The target was a DUF4440 domain-containing protein from Actinomycetes.

Target sequence: MSTTHPDDAEIRSVYAEYLAGWNARSGARISAVLTDDGDVIGFDGSAAHGRLQIAADMRRLFADHQTPAYVGVVRSVRTVAEDVAVVHAVAGMVDVGSDRLDPALHAVHTAVVVKDGRRWKISVLTATPARYHGRPAAVAALTAELEAAR

Starting minibinder sequence: MSEEEKYEELKEELFRFLRRLEQLSEEEIEKEIREIFKDLKSARKFFDRLIEKNKGNPRRVKDLEELFEAIKKGNYPVMKFLGWKIIMSFYSE

A model of the two together, with the target as the first chain:
């Protein structure tokens, strides 16, 4: 019996659209895929809370700073309930003025997505640095995976 | 004190500030900046010393310069973003 959610493609596309919003430097696109009370949680446990506040912060960031571009690969979508799924992805970034992924910026993303009305949206996105301490072969393999997805 | 020890103290002070940025409200960040740096002249001097020690890493130098500018402007989203990027660059060494 399949564990794939009937809405698997939409769930995957919600995560992809978050990255696309960042790459377009669009706070509006980023906020469109977040729940009103959504969280984006950074590497040291910092949290940006709320769709409107996150959009405002992103607009300030994008207005005043050039930003690296995301590359992401969804590794799995796990159904938790009819209206709740967990997306596991890996992500890397290409810095401004570079044509290469920067391994220092690799991360594992976990996104809790929920069905909000008729649309799936991100309720929590957390980024865990993919440091792979003492494991340079793992870093190289992740870089290769992300490069293949470019 | 050796130059390596001076650098490690500068780096630890930077990391203390950057780690707290992730946890603080904008009001708390302004207070923390005043406690650590006191004024922009002292902050400029602190960043100049860090930049000198990191001349071999042009991306980190650029990020440190932009972090100082974000501090000067009170641009907390940019401060938090650059703090994350700078920390990750050190951890990838």
């Amino acid at each position: 019996m399949s564990t794939t959610h009937p809405d698997d493609a939409e769930i995957r596309s919600v995560y992809a659209e978050y990255l696309a919003g960042w790459n377009a430097r669009s706070g509006a696109r980023i906020s469109a895929v977040l729940t009103d009370d959504g969280d984006v949680i950074g590497f040291d446990g910092s949290a940006a809370h709320g769709r409107l506040q996150i959009a405002a912060d992103m607009r300030r960031l994008f207005a005043d700073h050039q930003t690296p571009a995301y590359v992401g690969v969804v590794r799995s979508v796990r159904t938790v309930a009819e209206d709740v799924a967990v997306v596991h992805a890996v992500a890397g970034m290409v810095d401004v003025g570079s044509d290469r992924l920067d391994p220092a910026l690799h991360a594992v993303h976990t996104a809790v997505v929920v069905k909000d009305g008729r649309r799936w949206k991100i309720s929590v996105l957390t980024a865990t640095p993919a440091r792979y301490h003492g494991r340079p072969a793992a870093v190289a393999a992740l870089t290769a995976e992300l490069e293949a997805a470019r | 004190m050796s130059e390596e020890e001076k650098y490690e103290e500068l780096k630890e002070e930077l990391f203390r500030f950057l780690r707290r940025l992730e946890q603080l409200s904008e009001e708390e960040i302004e207070k923390e900046i005043r406690e650590i740096f006191k004024d922009l002249k002292s902050a400029r001097k602190f960043f100049d010393r860090l930049i000198e020690k990191n001349k071999g890493n042009p991306r980190r130098v650029k990020d440190l310069e932009e972090l100082f500018e974000a501090i000067k402007k009170g641009n907390y989203p940019v401060m938090k973003f650059l703090g994350w990027k700078i920390i990750m660059s050190f951890y990838s060494e």

All structures and binding outcomes described here were computed, and none was measured.

In the first trial, the predicted effect of the binder substitution Y91F on binding was neutral. Tyr91, in helix 5, had rested against target Arg131, whereas phenylalanine only grazed it. Neither the hydroxyl nor the closer contact seemed to matter much here, and the starting design remained the template, the best design so far.

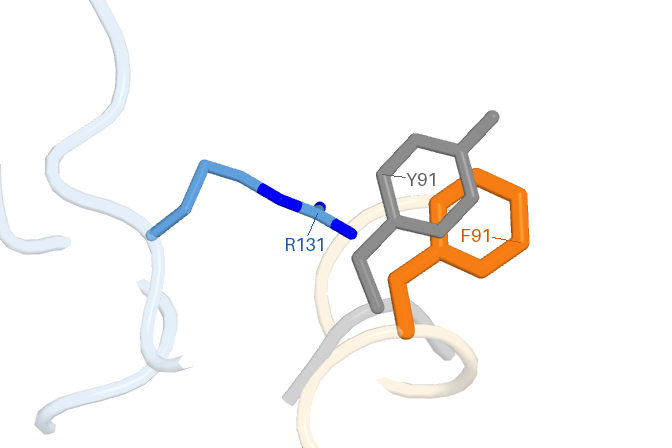
Y91F is shown beside target Arg131, with the old side chain in gray, the new one in orange and the target in blue. The close-ups each come from a single predicted structure, whose polar contacts are dashed; the text goes by what most predictions agree on, which may be fewer bonds.

With R59H and P77E in place in trial 2, modelled binding was far weaker than for the template. Binder Arg59 had formed a salt bridge with target Asp95, and binder Pro77 had lain against target Asp57 and Arg60. The variant could not be placed reliably. Histidine probably gave up the bridge, and glutamate may have been repelled by Asp57, but their effects could not be separated. Neither was kept.

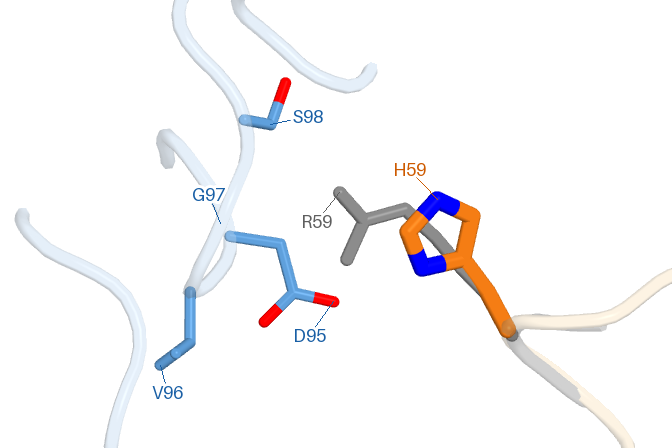
R59H is shown near target Asp95 and Val96, with the variant laid onto the template's pose.

Predicted binding after E22G and S92A, in trial 3, was better than that of the template. Binder Glu22, in helix 1, had touched target Asp44 and hydrogen-bonded to target Ser46; glycine bonded to Ser46 through its backbone. Binder Ala92 kept the serine's contact with target Ala104. Removing an acid beside Asp44 may have helped, as may pairing two small nonpolar side chains. Both substitutions entered the template.

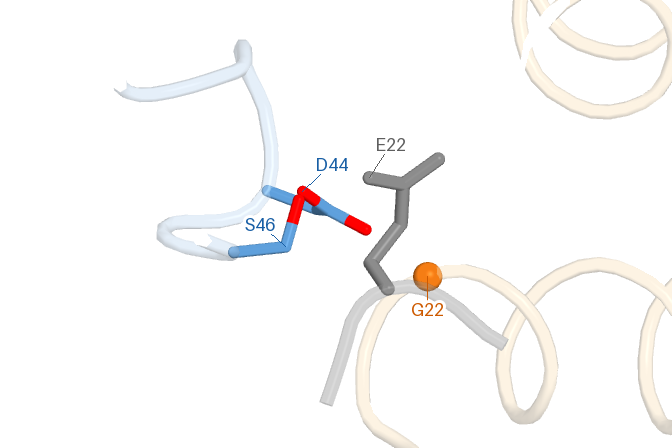
E22G is shown with target Asp44 and Ser46.

In trial 4, W84F was predicted to weaken binding greatly. Binder Trp84, in helix 5, had nestled against target Phe43, Met93 and Leu105, and no dependable binding arrangement emerged without it. The smaller phenyl ring presumably covered this hydrophobic patch less fully than the indole. Tryptophan stayed.

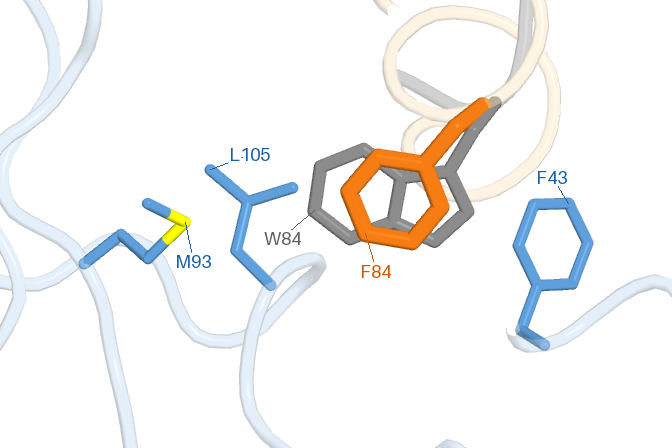
W84F is shown with target Phe43, Met93 and Leu105.

N75D, in trial 5, appeared detrimental to computed binding. Asn75, in a binder loop, had hydrogen-bonded to target Asp64 and the backbone of target Arg60. Aspartate gained a salt bridge with Arg60 but brought its negative charge against Asp64. That repulsion and the lost hydrogen bonds probably outweighed the new bridge, and asparagine was retained.

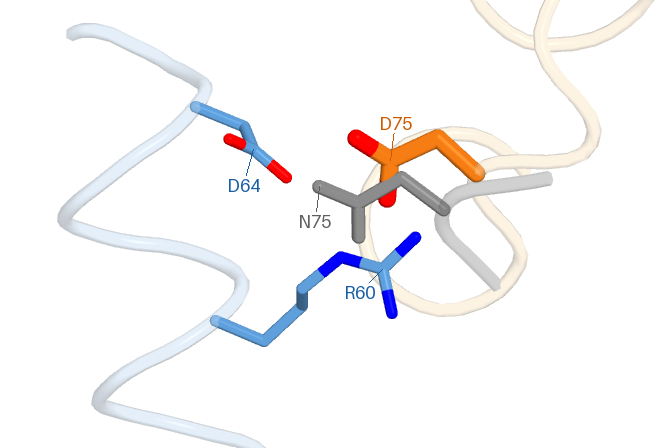
N75D is shown with target Arg60 and Asp64.

In trial 6, the predicted effect of V78D on binding, judged against the template, was a large reduction. Binder Val78, in helix 5, had fitted against target Leu61 and His65, while the variant's position on the target was uncertain. Burying a carboxylate beside leucine would likely strip it of water with little compensation. The template was unchanged.

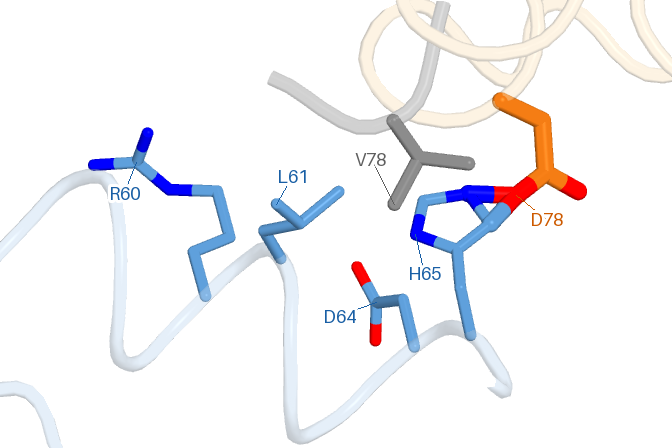
V78D is shown with target Arg60, Leu61, Asp64 and His65.

With I87L in place in trial 7, binding was predicted to be stronger than for the template. Binder Ile87, in helix 5, had made no consistent target contact, and leucine just brushed target Phe43. Elsewhere, binder Met88 gained contact with target Leu105, while binder Arg59 lost a salt bridge to target Asp102. The benefit may have been indirect, through a better fit of the neighboring hydrophobic side chains. I87L was carried forward.

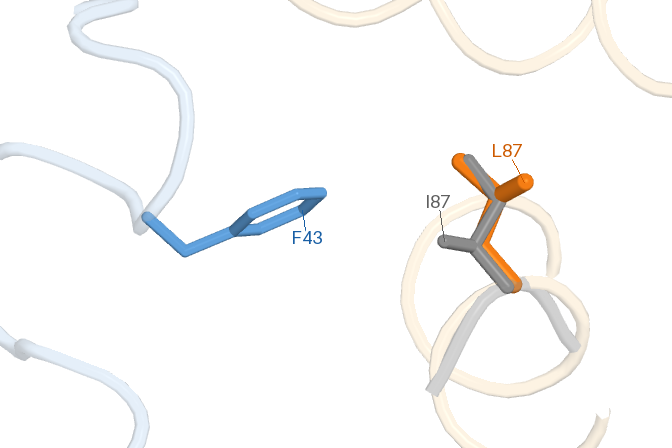
I87L is shown with target Phe43.

Modelled binding after G22F and W84F, in trial 8, was far worse than that of the template. Binder Phe22 leaned on target Asp44, which glycine had scarcely reached, and binder Phe84 met target Phe43 and Leu105 but no longer Met93. Binder Met88 lost its contacts with Phe43 and Leu105, and binder Gln23 its hydrogen bond to the Asp44 backbone, although binder Tyr91 gained contact with target Arg131. Since W84F alone had been very damaging, the role of G22F remained unclear. Both were discarded.

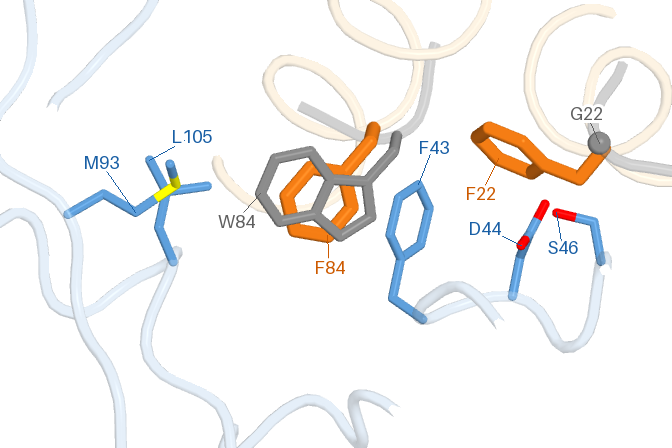
W84F and G22F are shown with target Phe43, Asp44, Ser46, Met93 and Leu105.

In trial 9, Q23Y was predicted to weaken binding sharply. Binder Gln23, in helix 1, had hydrogen-bonded to the backbone of target Asp44, whereas tyrosine found no lasting partner. The salt bridge from binder Glu26 to target Arg60 also disappeared, as did the contact of binder Lys85 with target Leu105. New contacts, from binder Asn75 to Arg60 and binder Tyr91 to target Arg131, evidently did not compensate. The bulky ring may have shifted the binder, and glutamine stayed.

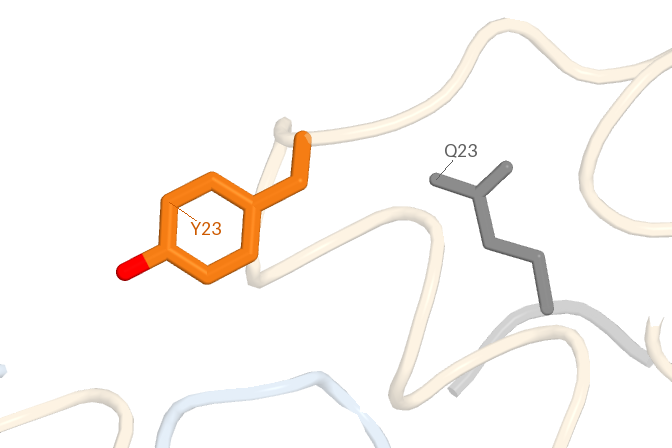
Q23Y is shown with the old binder laid onto the new pose and no target residue near enough to draw.

R59E with E93G, in trial 10, appeared highly detrimental to predicted binding. Binder Arg59, in helix 4, had bridged to target Asp95 and hydrogen-bonded to the backbone of target Val96, while binder Glu93 had no regular partner. No trustworthy complex was obtained. Charge reversal beside Asp95 was the likelier cause, though it was not tested alone. Neither substitution was kept.

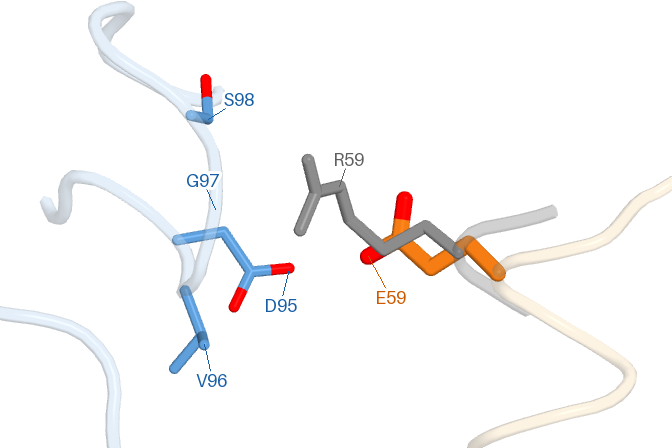
R59E is shown with target Asp95, Val96, Gly97 and Ser98.

In trial 11, the computed effect of N75Y on binding was a large reduction. Binder Asn75 had hydrogen-bonded to target Asp64, and the tyrosine variant had no well-defined placement. Together with N75D, this suggested that the loop position suited a compact, neutral amide better than an acid or a large ring. The template stood.

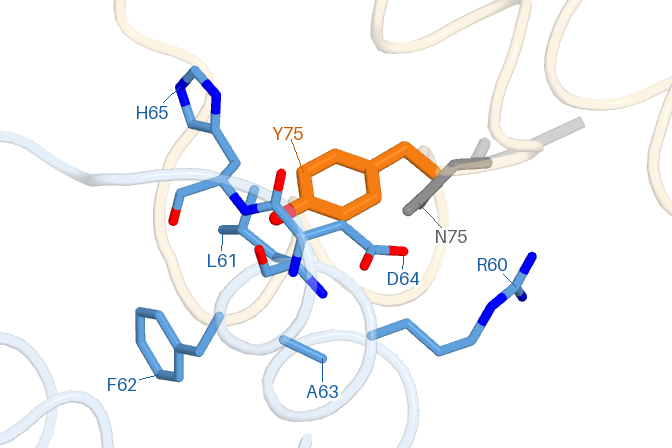
N75Y is shown near target Arg60 through His65, with the variant laid onto the template's pose.

With G22P and W84F in place in trial 12, expected binding was far weaker than for the template. Binder Gly22 had lightly touched target Asp44 and Ser46, and binder Trp84 had covered the hydrophobic patch; the variant's contacts could not be assigned with confidence. Proline might have distorted helix 1, but losing tryptophan could have sufficed. The pair was set aside.

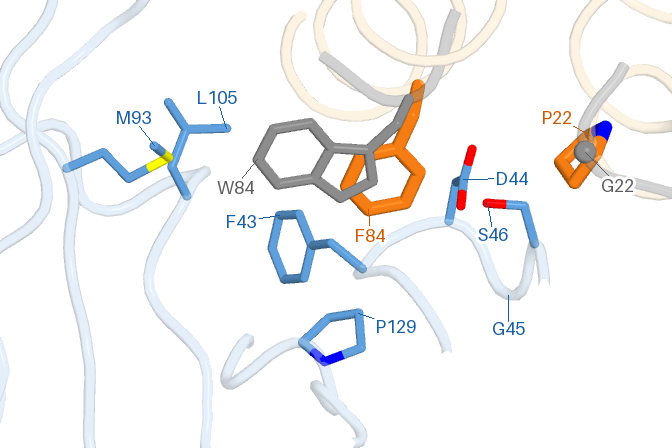
W84F and G22P are shown with target residues including Phe43, Asp44, Ser46, Met93 and Leu105.

Predicted binding after L82N and K85Y, in trial 13, was far worse than that of the template. In helix 5, binder Leu82 had rested on target His65, and binder Lys85 had paired its charge with target Asp95 while touching target Leu105. The variant gave no convincing bound structure. Losing either the nonpolar leucine or the positive charge could have been responsible, and both original residues stayed.

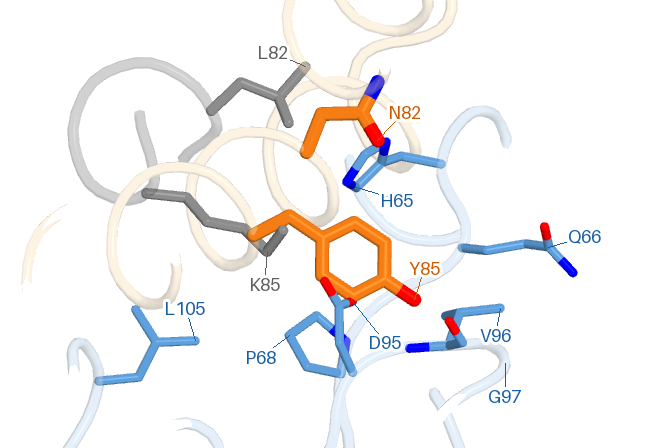
K85Y and L82N are shown near target His65, Pro68, Asp95 and Leu105, with the variant laid onto the template's pose.

In trial 14, E66S was predicted to strengthen binding greatly. Binder Glu66, in helix 4, had hydrogen-bonded to target His65, which serine hardly reached. However, binder Lys73 gained a salt bridge with target Asp64, binder Asn75 a hydrogen bond to the backbone of target Arg60, and binder Lys85 a contact with target Pro68. A short, uncharged side chain may have let the binder settle better against this surface, more than repaying the lost bond. E66S joined the template.

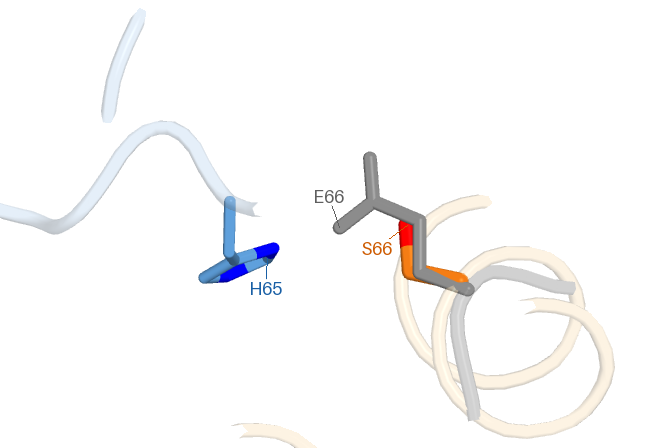
E66S is shown with target His65.

W84A with Y91R, in trial 15, appeared strongly detrimental to modelled binding. Binder Ala84 lost the tryptophan's hydrophobic contacts and merely skimmed target Asp44. Binder Tyr91 had lain against target Arg131 and bonded to it through its own backbone, whereas arginine set one positive charge near another. The contacts gained with E66S also vanished. An uncovered patch and charge repulsion could both have contributed, and neither substitution was kept.

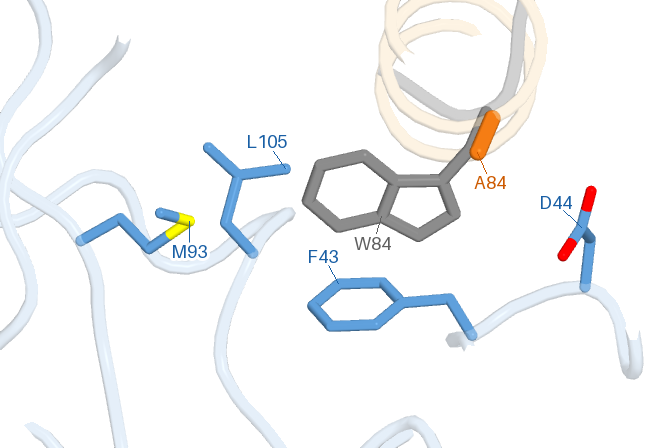
W84A is shown with target Phe43, Asp44, Met93 and Leu105.

The best design overall was that of trial 14, which carried E22G, E66S, I87L and S92A. It was predicted to bind far better than the starting design, and its interface was modelled with confidence.

Final sequence: MSEEEKYEELKEELFRFLRRLGQLSEEEIEKEIREIFKDLKSARKFFDRLIEKNKGNPRRVKDLESLFEAIKKGNYPVMKFLGWKILMSFYAE

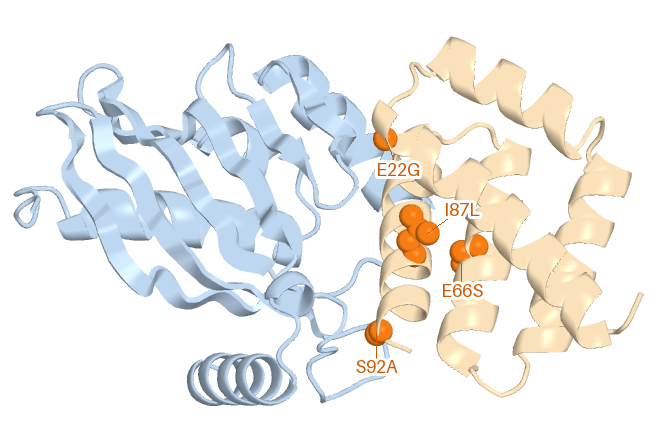
The final complex is shown with the target in pale blue, the binder in pale orange and the side chains that differ from the start as orange spheres.

The predictions favored an interface built on the nonpolar face of binder helix 5. Position 84 called for the large ring of tryptophan against target Phe43, Met93 and Leu105, and position 78 for valine over aspartate against target Leu61 and His65. Leucine was preferred to isoleucine at 87. Binder Pro77, Phe81, Leu82 and Met88 extended this face, although none was tested alone.

Around that core, the favored binder offered Arg59 and Lys85 to target Asp95, and Lys73 to target Asp64. It kept neutral amides at positions 23 and 75 and a small, uncharged serine at 66; small residues at 22 and 92 were favored as a pair. The predictions argued against shrinking binder Trp84, placing acids at 75 or 78, or putting tyrosine at 23 or 75. Less directly, they also disfavored removing the positive charges facing target Asp95.